# Tuning a nanobody against a DUF4326 protein

The target was a DUF4326 domain-containing protein from *Micromonospora*: MTATTTLPKRIQRRRVKGWRKPANTVIVDRTSHYGNPFKIADAIANGFADNEHDARKACLTAFDEWLDGEDDYSSVEPERRQRILDDLHLLAGKDLACPCAPGDPCHGDSLILRAAHLVVKAVTA

The binder began as this nanobody: QLQLVESGGGLVQAGGSMRLSCAASRNIIRDDVGWHRQAPGKQRELVAKINGERTDYADSVKGRFTISRDNTKNTVYLQMNSLKVEDTAVYYCAARLFPKGSEYWGQGTQVTVSS

Here is the predicted structure of the unmutated complex.
């Protein structure tokens, strides 16, 4: 019997004693190059969003537009952007860990989808 | 780097109208963009700002000035109506970039309102 394969999911990274990264998991918070360069705290502190939920949505939207190559972000960490695009295939089939609470909008969800699209594209080519 | 270029200033009689333009070198949709002014001997003050659908105005210009933008031209406008002599100033376009609030300023355009 082959091992049961589960769909990739987002896992909350806990910064507590005893937490360790599960097998088949990649850390995608800002301690790695997969991190979202658009910080929620900055958006709130500088008045671009009134609450954490709206700031999370705005930063996720900016992350997606940044990866898609939208002109308004062309000067934002272009080397990180390219590294993410180059390494996206390495995320396929892996759970992604970040500090975001379950159910919160998170760039990890976008990375899961984008990596899955690479697999679909390769199979149908 | 973001560059902002103001245009449209000049001489106008009191009661008249004028439109200022601020052309940006790239898309500014998510940024705060605003007009500030500085009259001789006075501190620079915010006149109007726009981010998305949200606008805000200094009390001294409410009902007379309108800020707007055309995202296809990366341009923000200030429509100034019912101008008064006390509106005479150098008007500056400024942007605060999402999400850190880094500021970029234009060189300014003179508006002179004669009685």
């Amino acid at each position: 019997m082959t091992a049961t394969t589960t769909l990739p999911k987002r896992i909350q990274r806990r910064r507590v004693k005893g937490w360790r990264k599960p097998a088949n998991t990649v850390i995608v918070d800002r301690t790695s190059h997969y991190g979202n360069p658009f910080k929620i705290a900055d958006a709130i502190a500088n008045g671009f969003a009134d609450n954490e939920h709206d700031a999370r949505k705005a930063c996720l939207t900016a992350f997606d537009e940044w990866l898609d190559g939208e002109d308004d972000y062309s000067s934002v960490e272009p080397e990180r952007r390219q590294r993410i695009l180059d390494d996206l295939h390495l995320l396929a089939g892996k759970d992604l860990a970040c500090p975001c609470a379950p159910g919160d909008p998170c760039h990890g969800d976008s990375l899961i989808l984008r990596a899955a699209h690479l697999v679909v594209k390769a199979v149908t080519a | 780097q973001l560059q902002l270029v103001e245009s449209g200033g000049g001489l106008v009689q009191a009661g008249g109208s004028m439109r200022l333009s601020c052309a940006a070198s790239r898309n500014i949709i998510r940024d705060d963009v605003g007009w500030h002014r500085q009259a001789p001997g006075k501190q620079r003050e915010l006149v109007a700002k726009i981010n998305g659908e949200r606008t805000d105005y200094a009390d001294s210009v409410k009902g007379r000035f309108t800020i707007s933008r055309d995202n296809t031209k990366n341009t923000v406008y200030l429509q100034m109506n019912s101008l008064k002599v006390e509106d005479t100033a150098v008007y500056y376009c400024a942007a605060r970039l999402f999400p850190k609030g880094s500021e970029y300023w234009g060189q300014g355009t003179q508006v002179t309102v004669s009685s």

The target site spanned helices and loops from Pro37 to Glu77. It offered nonpolar side chains, including Phe38, Ala43, Phe48 and Ala58, and an acidic loop containing Glu70, Asp71 and Asp72.

All structures and binding effects were computed with a model rather than measured. Numbering is sequential along each chain, not an antibody scheme. Each step altered the parent, meaning the best design so far.

## 1. Arginine 96 to isoleucine

In the binder's third binding loop, CDR3, Arg96 hydrogen-bonded to the backbone of target Asn46 and rested against Phe48. The replacement was predicted to be harmful. The variant could not be placed reliably, although isoleucine's inability to form that bond is a plausible cause.

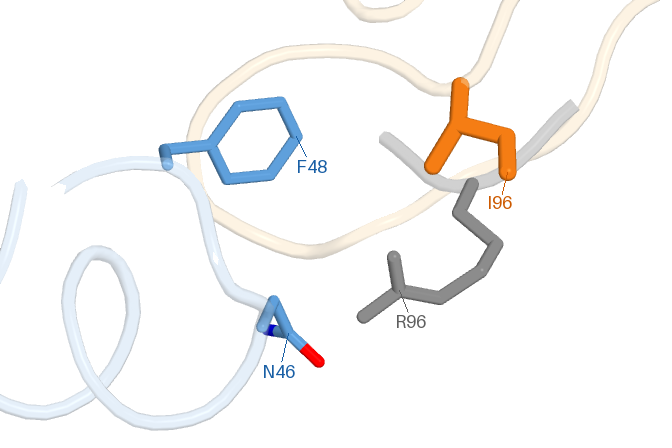
Arginine 96 to isoleucine beside target Asn46 and Phe48, with the old side chain gray, the new one orange and target residues blue. Dashes in these pictures mark polar contacts in a single prediction; the discussion ignores those that don't recur across predictions.

## 2. Aspartate 32 to methionine and serine 102 to aspartate

Asp32 in CDR1 lay against target Phe48, while Ser102 in CDR3 had no consistent partner. Computed binding went up sharply, and this variant became the parent.

Met32 contacted target Gly47 and Phe48, whereas Asp102 remained unengaged. Methionine probably suited an aromatic neighbor better than a carboxylate did, but the replacements came together, so neither can take sole credit.

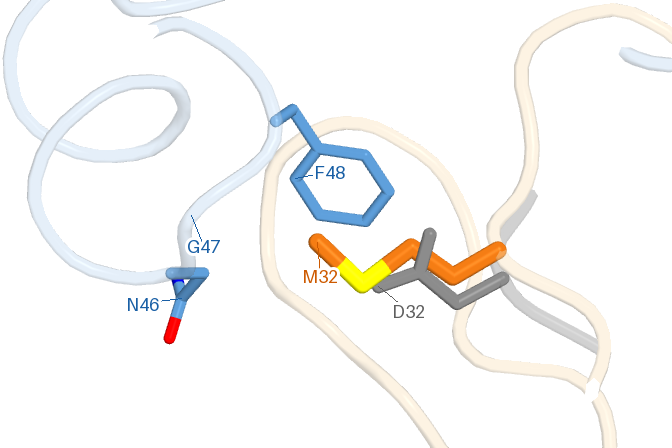
Aspartate 32 to methionine, with target Asn46, Gly47 and Phe48.

## 3. Arginine 54 to lysine

Arg54 in CDR2 formed a salt bridge with target Asp50. Lysine was predicted to be neutral, and the parent was kept. Lys54 made no lasting contact, suggesting that the bridge contributed little.

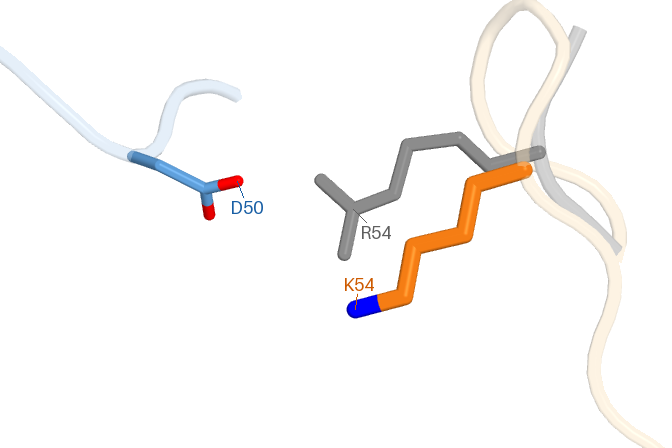
Arginine 54 to lysine, with target Asp50.

## 4. Phenylalanine 98 to leucine

Phe98 in CDR3 nestled among target Phe38, Ala43, Phe48, Ala58, Cys59 and Ala62. Predicted affinity was lower with leucine.

Leu98 retained only target Phe48 and Ala58, and the binder shifted, losing its Arg96 hydrogen bond. The smaller side chain probably underfilled this hydrophobic pocket.

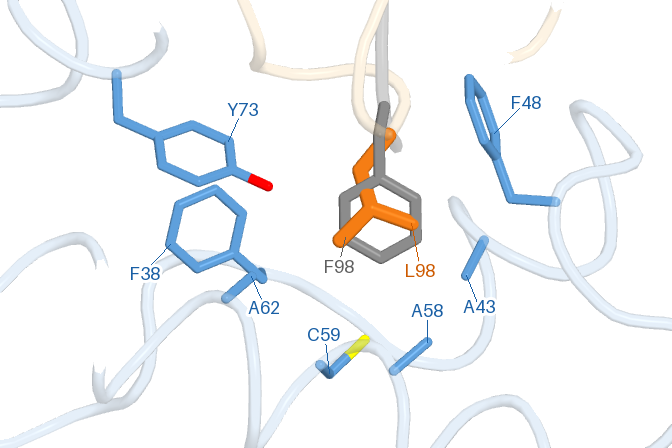
Phenylalanine 98 to leucine, with target Phe38, Phe48, Ala58 and their neighbors.

## 5. Leucine 97 to valine

Leu97 in CDR3 only grazed target Phe48. Shortening it was predicted to be harmless but offered no gain, so leucine stayed. Valine made the same faint contact, which may explain the tolerance.

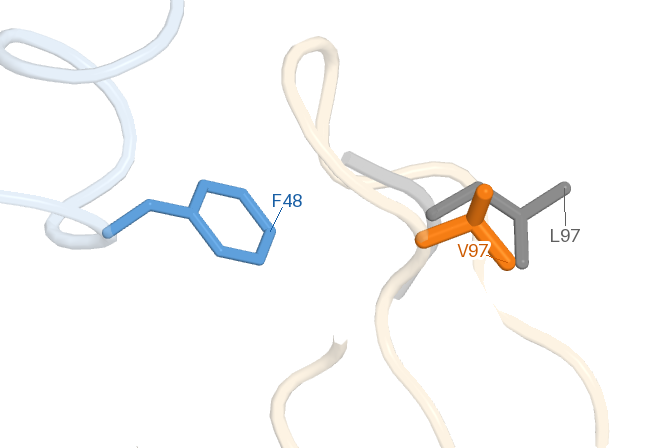
Leucine 97 to valine, with target Phe48.

## 6. Lysine 100 to tyrosine

The backbone of Lys100 in CDR3 hydrogen-bonded to target Asn46. By the model, the tyrosine variant was less likely to bind.

Tyr100 lost that bond and merely brushed target Pro37, Phe38, Asp42, Asn46, Phe48 and Val76. Binder Phe98 and Pro99 also lost some packing, so the ring may have unsettled the loop, outweighing new salt bridges from binder Arg26.

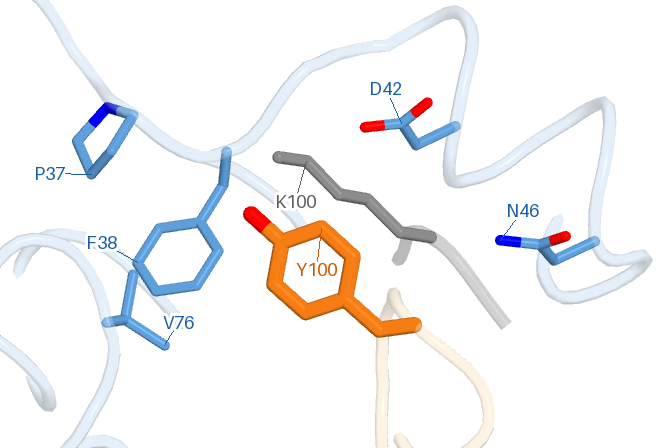
Lysine 100 to tyrosine, with target Pro37, Phe38, Asp42, Asn46 and Val76.

## 7. Glycine 101 to asparagine

Gly101 in CDR3 lightly touched target Asn46 and Phe48. This replacement was predicted to be strongly deleterious.

Asn101 found no stable partner, and binder Pro99 lost its packing against target Asp42 and Ala43. The loop may have needed glycine's small size or its unusual backbone freedom.

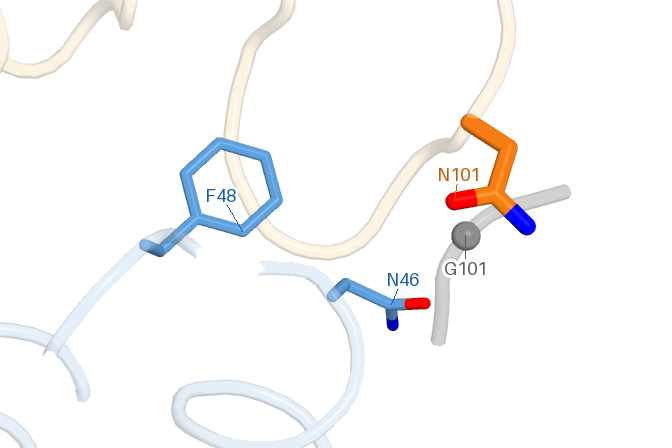
Glycine 101 to asparagine, with target Asn46 and Phe48.

## 8. Leucine 97 to tyrosine

The parent's Leu97 had only marginal contact with target Phe48. With tyrosine, computed binding went down steeply.

Tyr97 reached target Asp72 and Tyr73, but the binder moved and its Arg96 lost the bond to target Asn46. Since valine was tolerated, bulk was the likely problem: new contacts can cost more than they return.

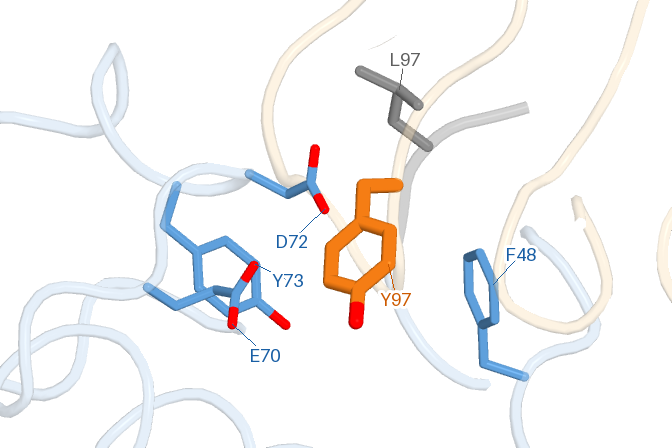
Leucine 97 to tyrosine, with target Phe48, Glu70, Asp72 and Tyr73.

## 9. Methionine 32 to leucine

Binder Met32 lay across target Gly47 and Phe48. Leucine lowered predicted affinity.

Leu32 kept only target Phe48, and binder Arg96 lost its hydrogen bond. Both side chains are hydrophobic, so methionine's advantage probably came from its reach and unbranched shape.

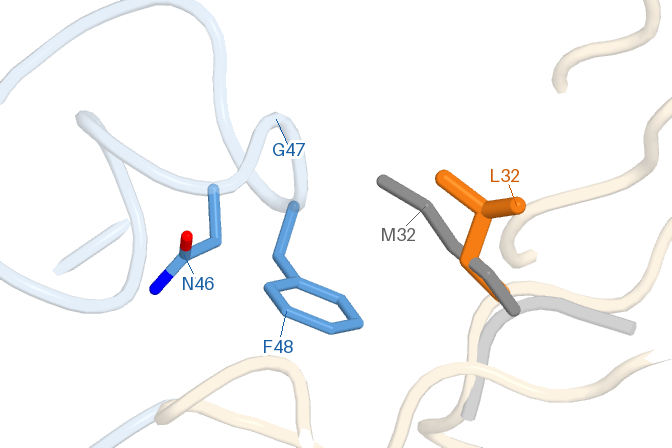
Methionine 32 to leucine, with target Asn46, Gly47 and Phe48.

## 10. Glycine 101 to leucine

Binder Gly101 sat just within reach of target Asn46 and Phe48. The model rated the leucine variant far less likely to bind.

Leu101 pressed against target Asn46, but binder Met32 lost target Gly47, and binder Pro99 lost target Asp42. Polar and nonpolar replacements had both fared badly, strengthening the inference that glycine itself mattered.

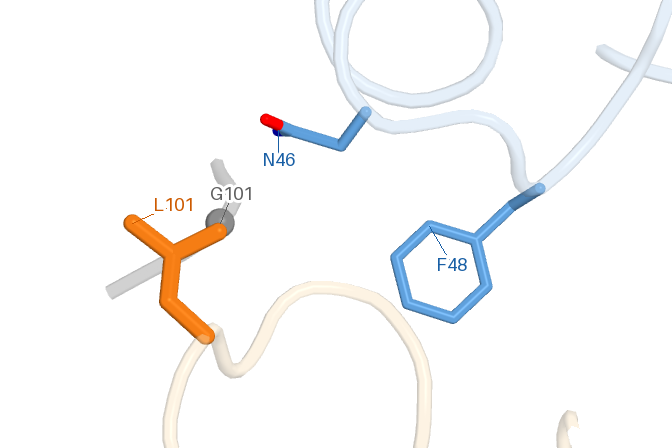
Glycine 101 to leucine, with target Asn46 and Phe48.

## 11. Phenylalanine 98 to threonine

Binder Phe98 occupied the pocket around target Phe48 and Ala58. Threonine was predicted to be very harmful.

The binder shifted, leaving Thr98 against only target Phe38 and Tyr73. Smaller and more polar than leucine, threonine presumably matched the pocket even less well.

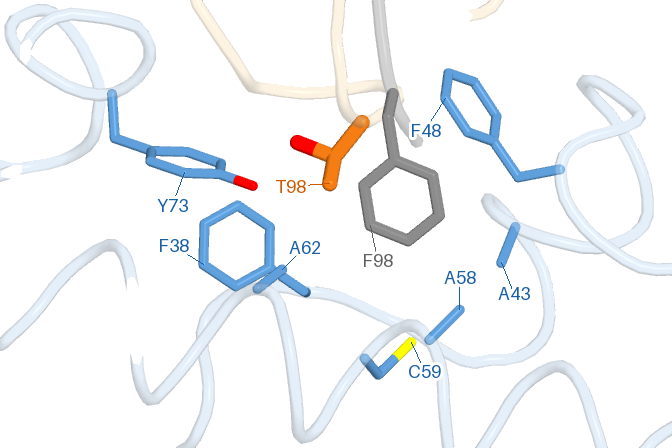
Phenylalanine 98 to threonine, with target Phe38, Phe48, Tyr73 and their neighbors.

## 12. Arginine 54 to histidine

Binder Arg54 paired with target Asp50. Computed binding stayed about level after the replacement, and arginine was retained. Like lysine, histidine had no persistent contact. Salt bridges often add little because water competes for both charges, which may have applied here.

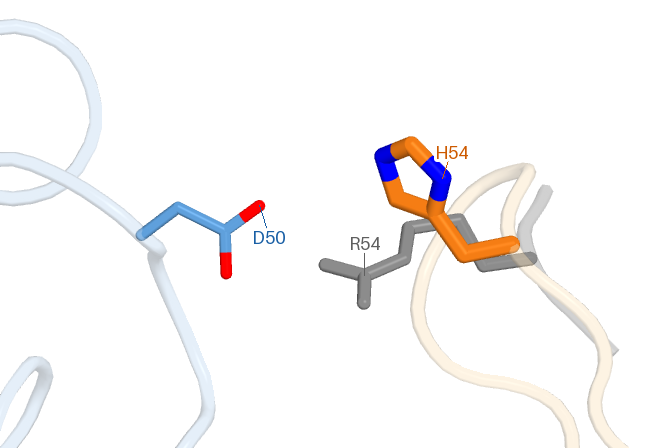
Arginine 54 to histidine, with target Asp50.

## 13. Methionine 32 to arginine

The parent's Met32 covered target Gly47 and Phe48. Predicted affinity was much lower with arginine.

Arg32 only skimmed target Asn46, Gly47 and Phe48, and binder Arg96 again lost its hydrogen bond. A charged group was probably a poor match for this uncharged patch.

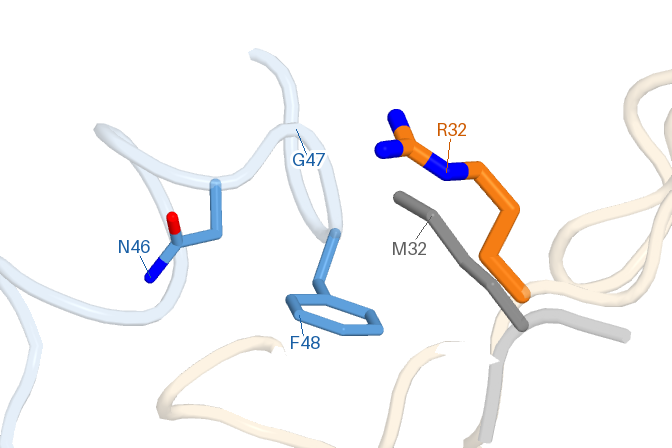
Methionine 32 to arginine, with target Asn46, Gly47 and Phe48.

## 14. Aspartate 31 to phenylalanine

Asp31 in CDR1 made glancing contact with target Phe48. Phenylalanine was predicted to be beneficial and was carried forward.

Phe31 settled against target Asp72 as the binder repositioned. Binder Arg26 formed a salt bridge with that aspartate, binder Met32 traded target Gly47 for Asn46, and binder Asn51 replaced Arg96 in bonding to the target's Asn46 backbone. Removing a negative charge near an acidic loop may have helped, as may the rearranged contacts.

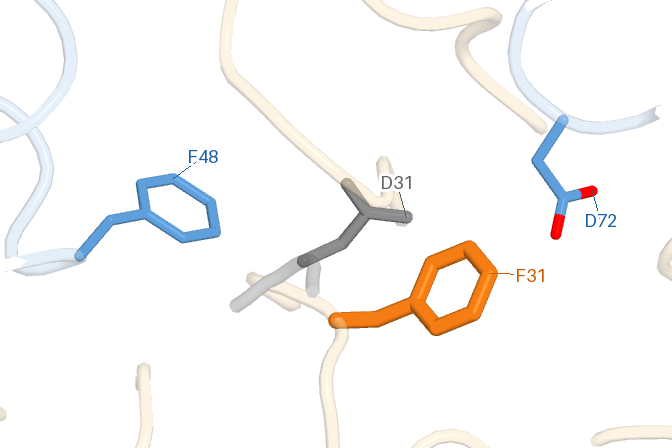
Aspartate 31 to phenylalanine, with target Phe48 and Asp72.

## 15. Arginine 96 to glutamine

In the new parent, Arg96 only brushed target Phe48. Computed binding went up with glutamine, which joined the parent.

Gln96 touched target Phe48 just as lightly, so the contacts did not explain the gain. Unlike in step 1, however, arginine had no hydrogen bond to the target left to lose.

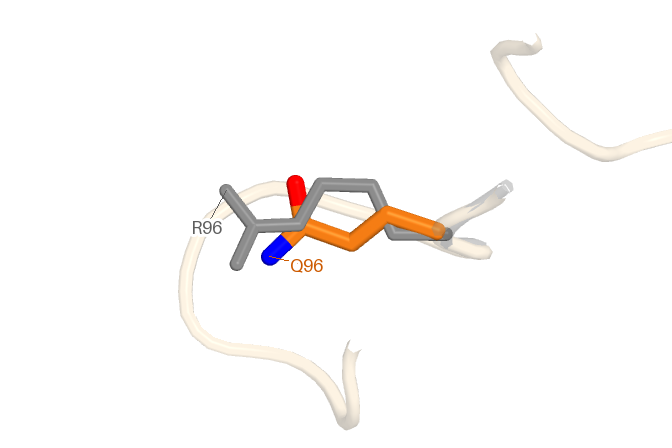
Arginine 96 to glutamine, with no target residue near enough to draw.

## 16. Phenylalanine 98 to leucine

Binder Phe98 now contacted target Tyr73 as well as its earlier pocket partners. Leucine was predicted to be deleterious in this parent too.

Leu98 held target Phe38, Phe48, Ala58 and Cys59 but gave up Ala43, Ala62 and Tyr73. The pocket apparently favored the larger ring in either binding position.

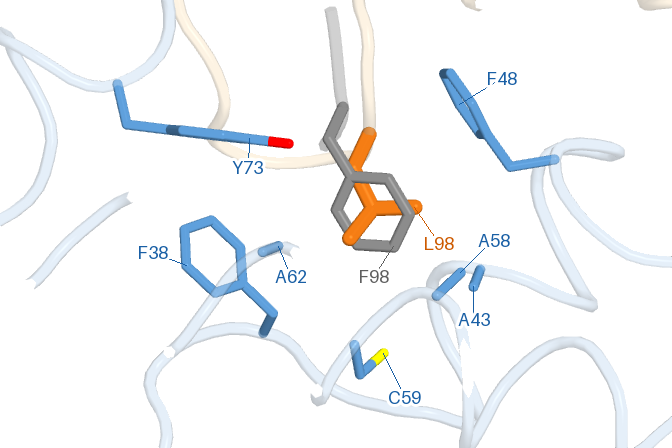
Phenylalanine 98 to leucine, with target Ala43, Phe48, Ala62, Tyr73 and their neighbors.

## 17. Aspartate 102 to glutamine

Binder Asp102 now lay against target Asp72, Tyr73 and Ser75. It shared a backbone-to-backbone hydrogen bond with Asp72 and bonded to the backbones and side chains of target Ser74 and Ser75. Predicted affinity was far lower with glutamine.

Gln102 kept the Asp72 contacts and a bond to Ser75 but lost the rest. A short, charged carboxylate probably gathered the loop's backbone amides and hydroxyls in a way that longer, neutral glutamine could not.

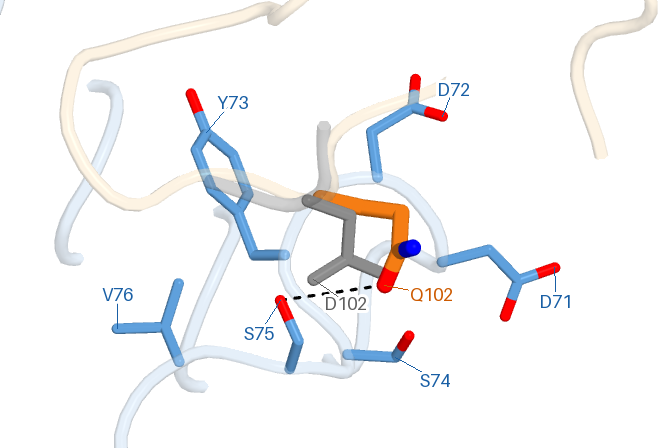
Aspartate 102 to glutamine, with the target loop from Asp71 to Val76.

## The resulting design

The best design came from step 15: QLQLVESGGGLVQAGGSMRLSCAASRNIIRFMVGWHRQAPGKQRELVAKINGERTDYADSVKGRFTISRDNTKNTVYLQMNSLKVEDTAVYYCAAQLFPKGDEYWGQGTQVTVSS

It carried aspartate 31 to phenylalanine, aspartate 32 to methionine, arginine 96 to glutamine and serine 102 to aspartate. Its predicted affinity was far higher than the starting design's, and its interface was modelled with confidence.

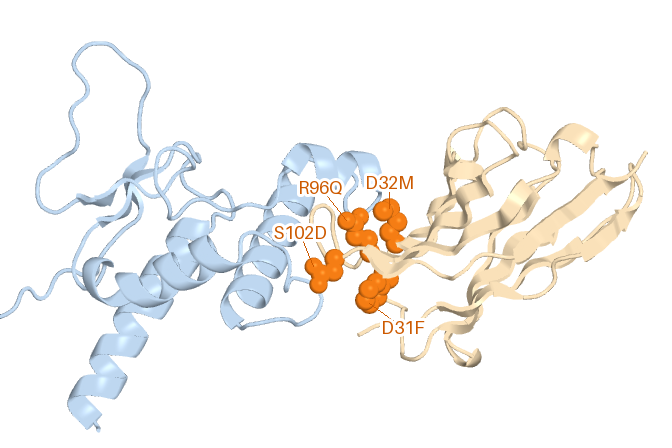
The final complex, with the target pale blue, the binder pale orange and side chains that differ from the start as orange spheres.

## What this target wants from a binder

The predictions favored a CDR3 with a large aromatic side chain at position 98 for the target's hydrophobic pocket, and aspartate at 102 for target Ser74 and Ser75. Between them, they preferred glycine at 101 and lysine at 100, which finally paired with target Glu77.

In CDR1, they favored phenylalanine over aspartate at 31 and flexible, nonpolar methionine at 32. Binder Arg26 and Arg30 formed salt bridges with target Asp72 and Glu65, respectively, but were never varied. Binder position 54 was tolerant, while 96 seemed to depend on context, favoring glutamine once arginine's hydrogen bond had gone.

By the model, a binder should avoid smaller side chains at 98, bulky rings at 97 or 100, added side chains at 101, charge or branching at 32, and loss of the carboxylate at 102.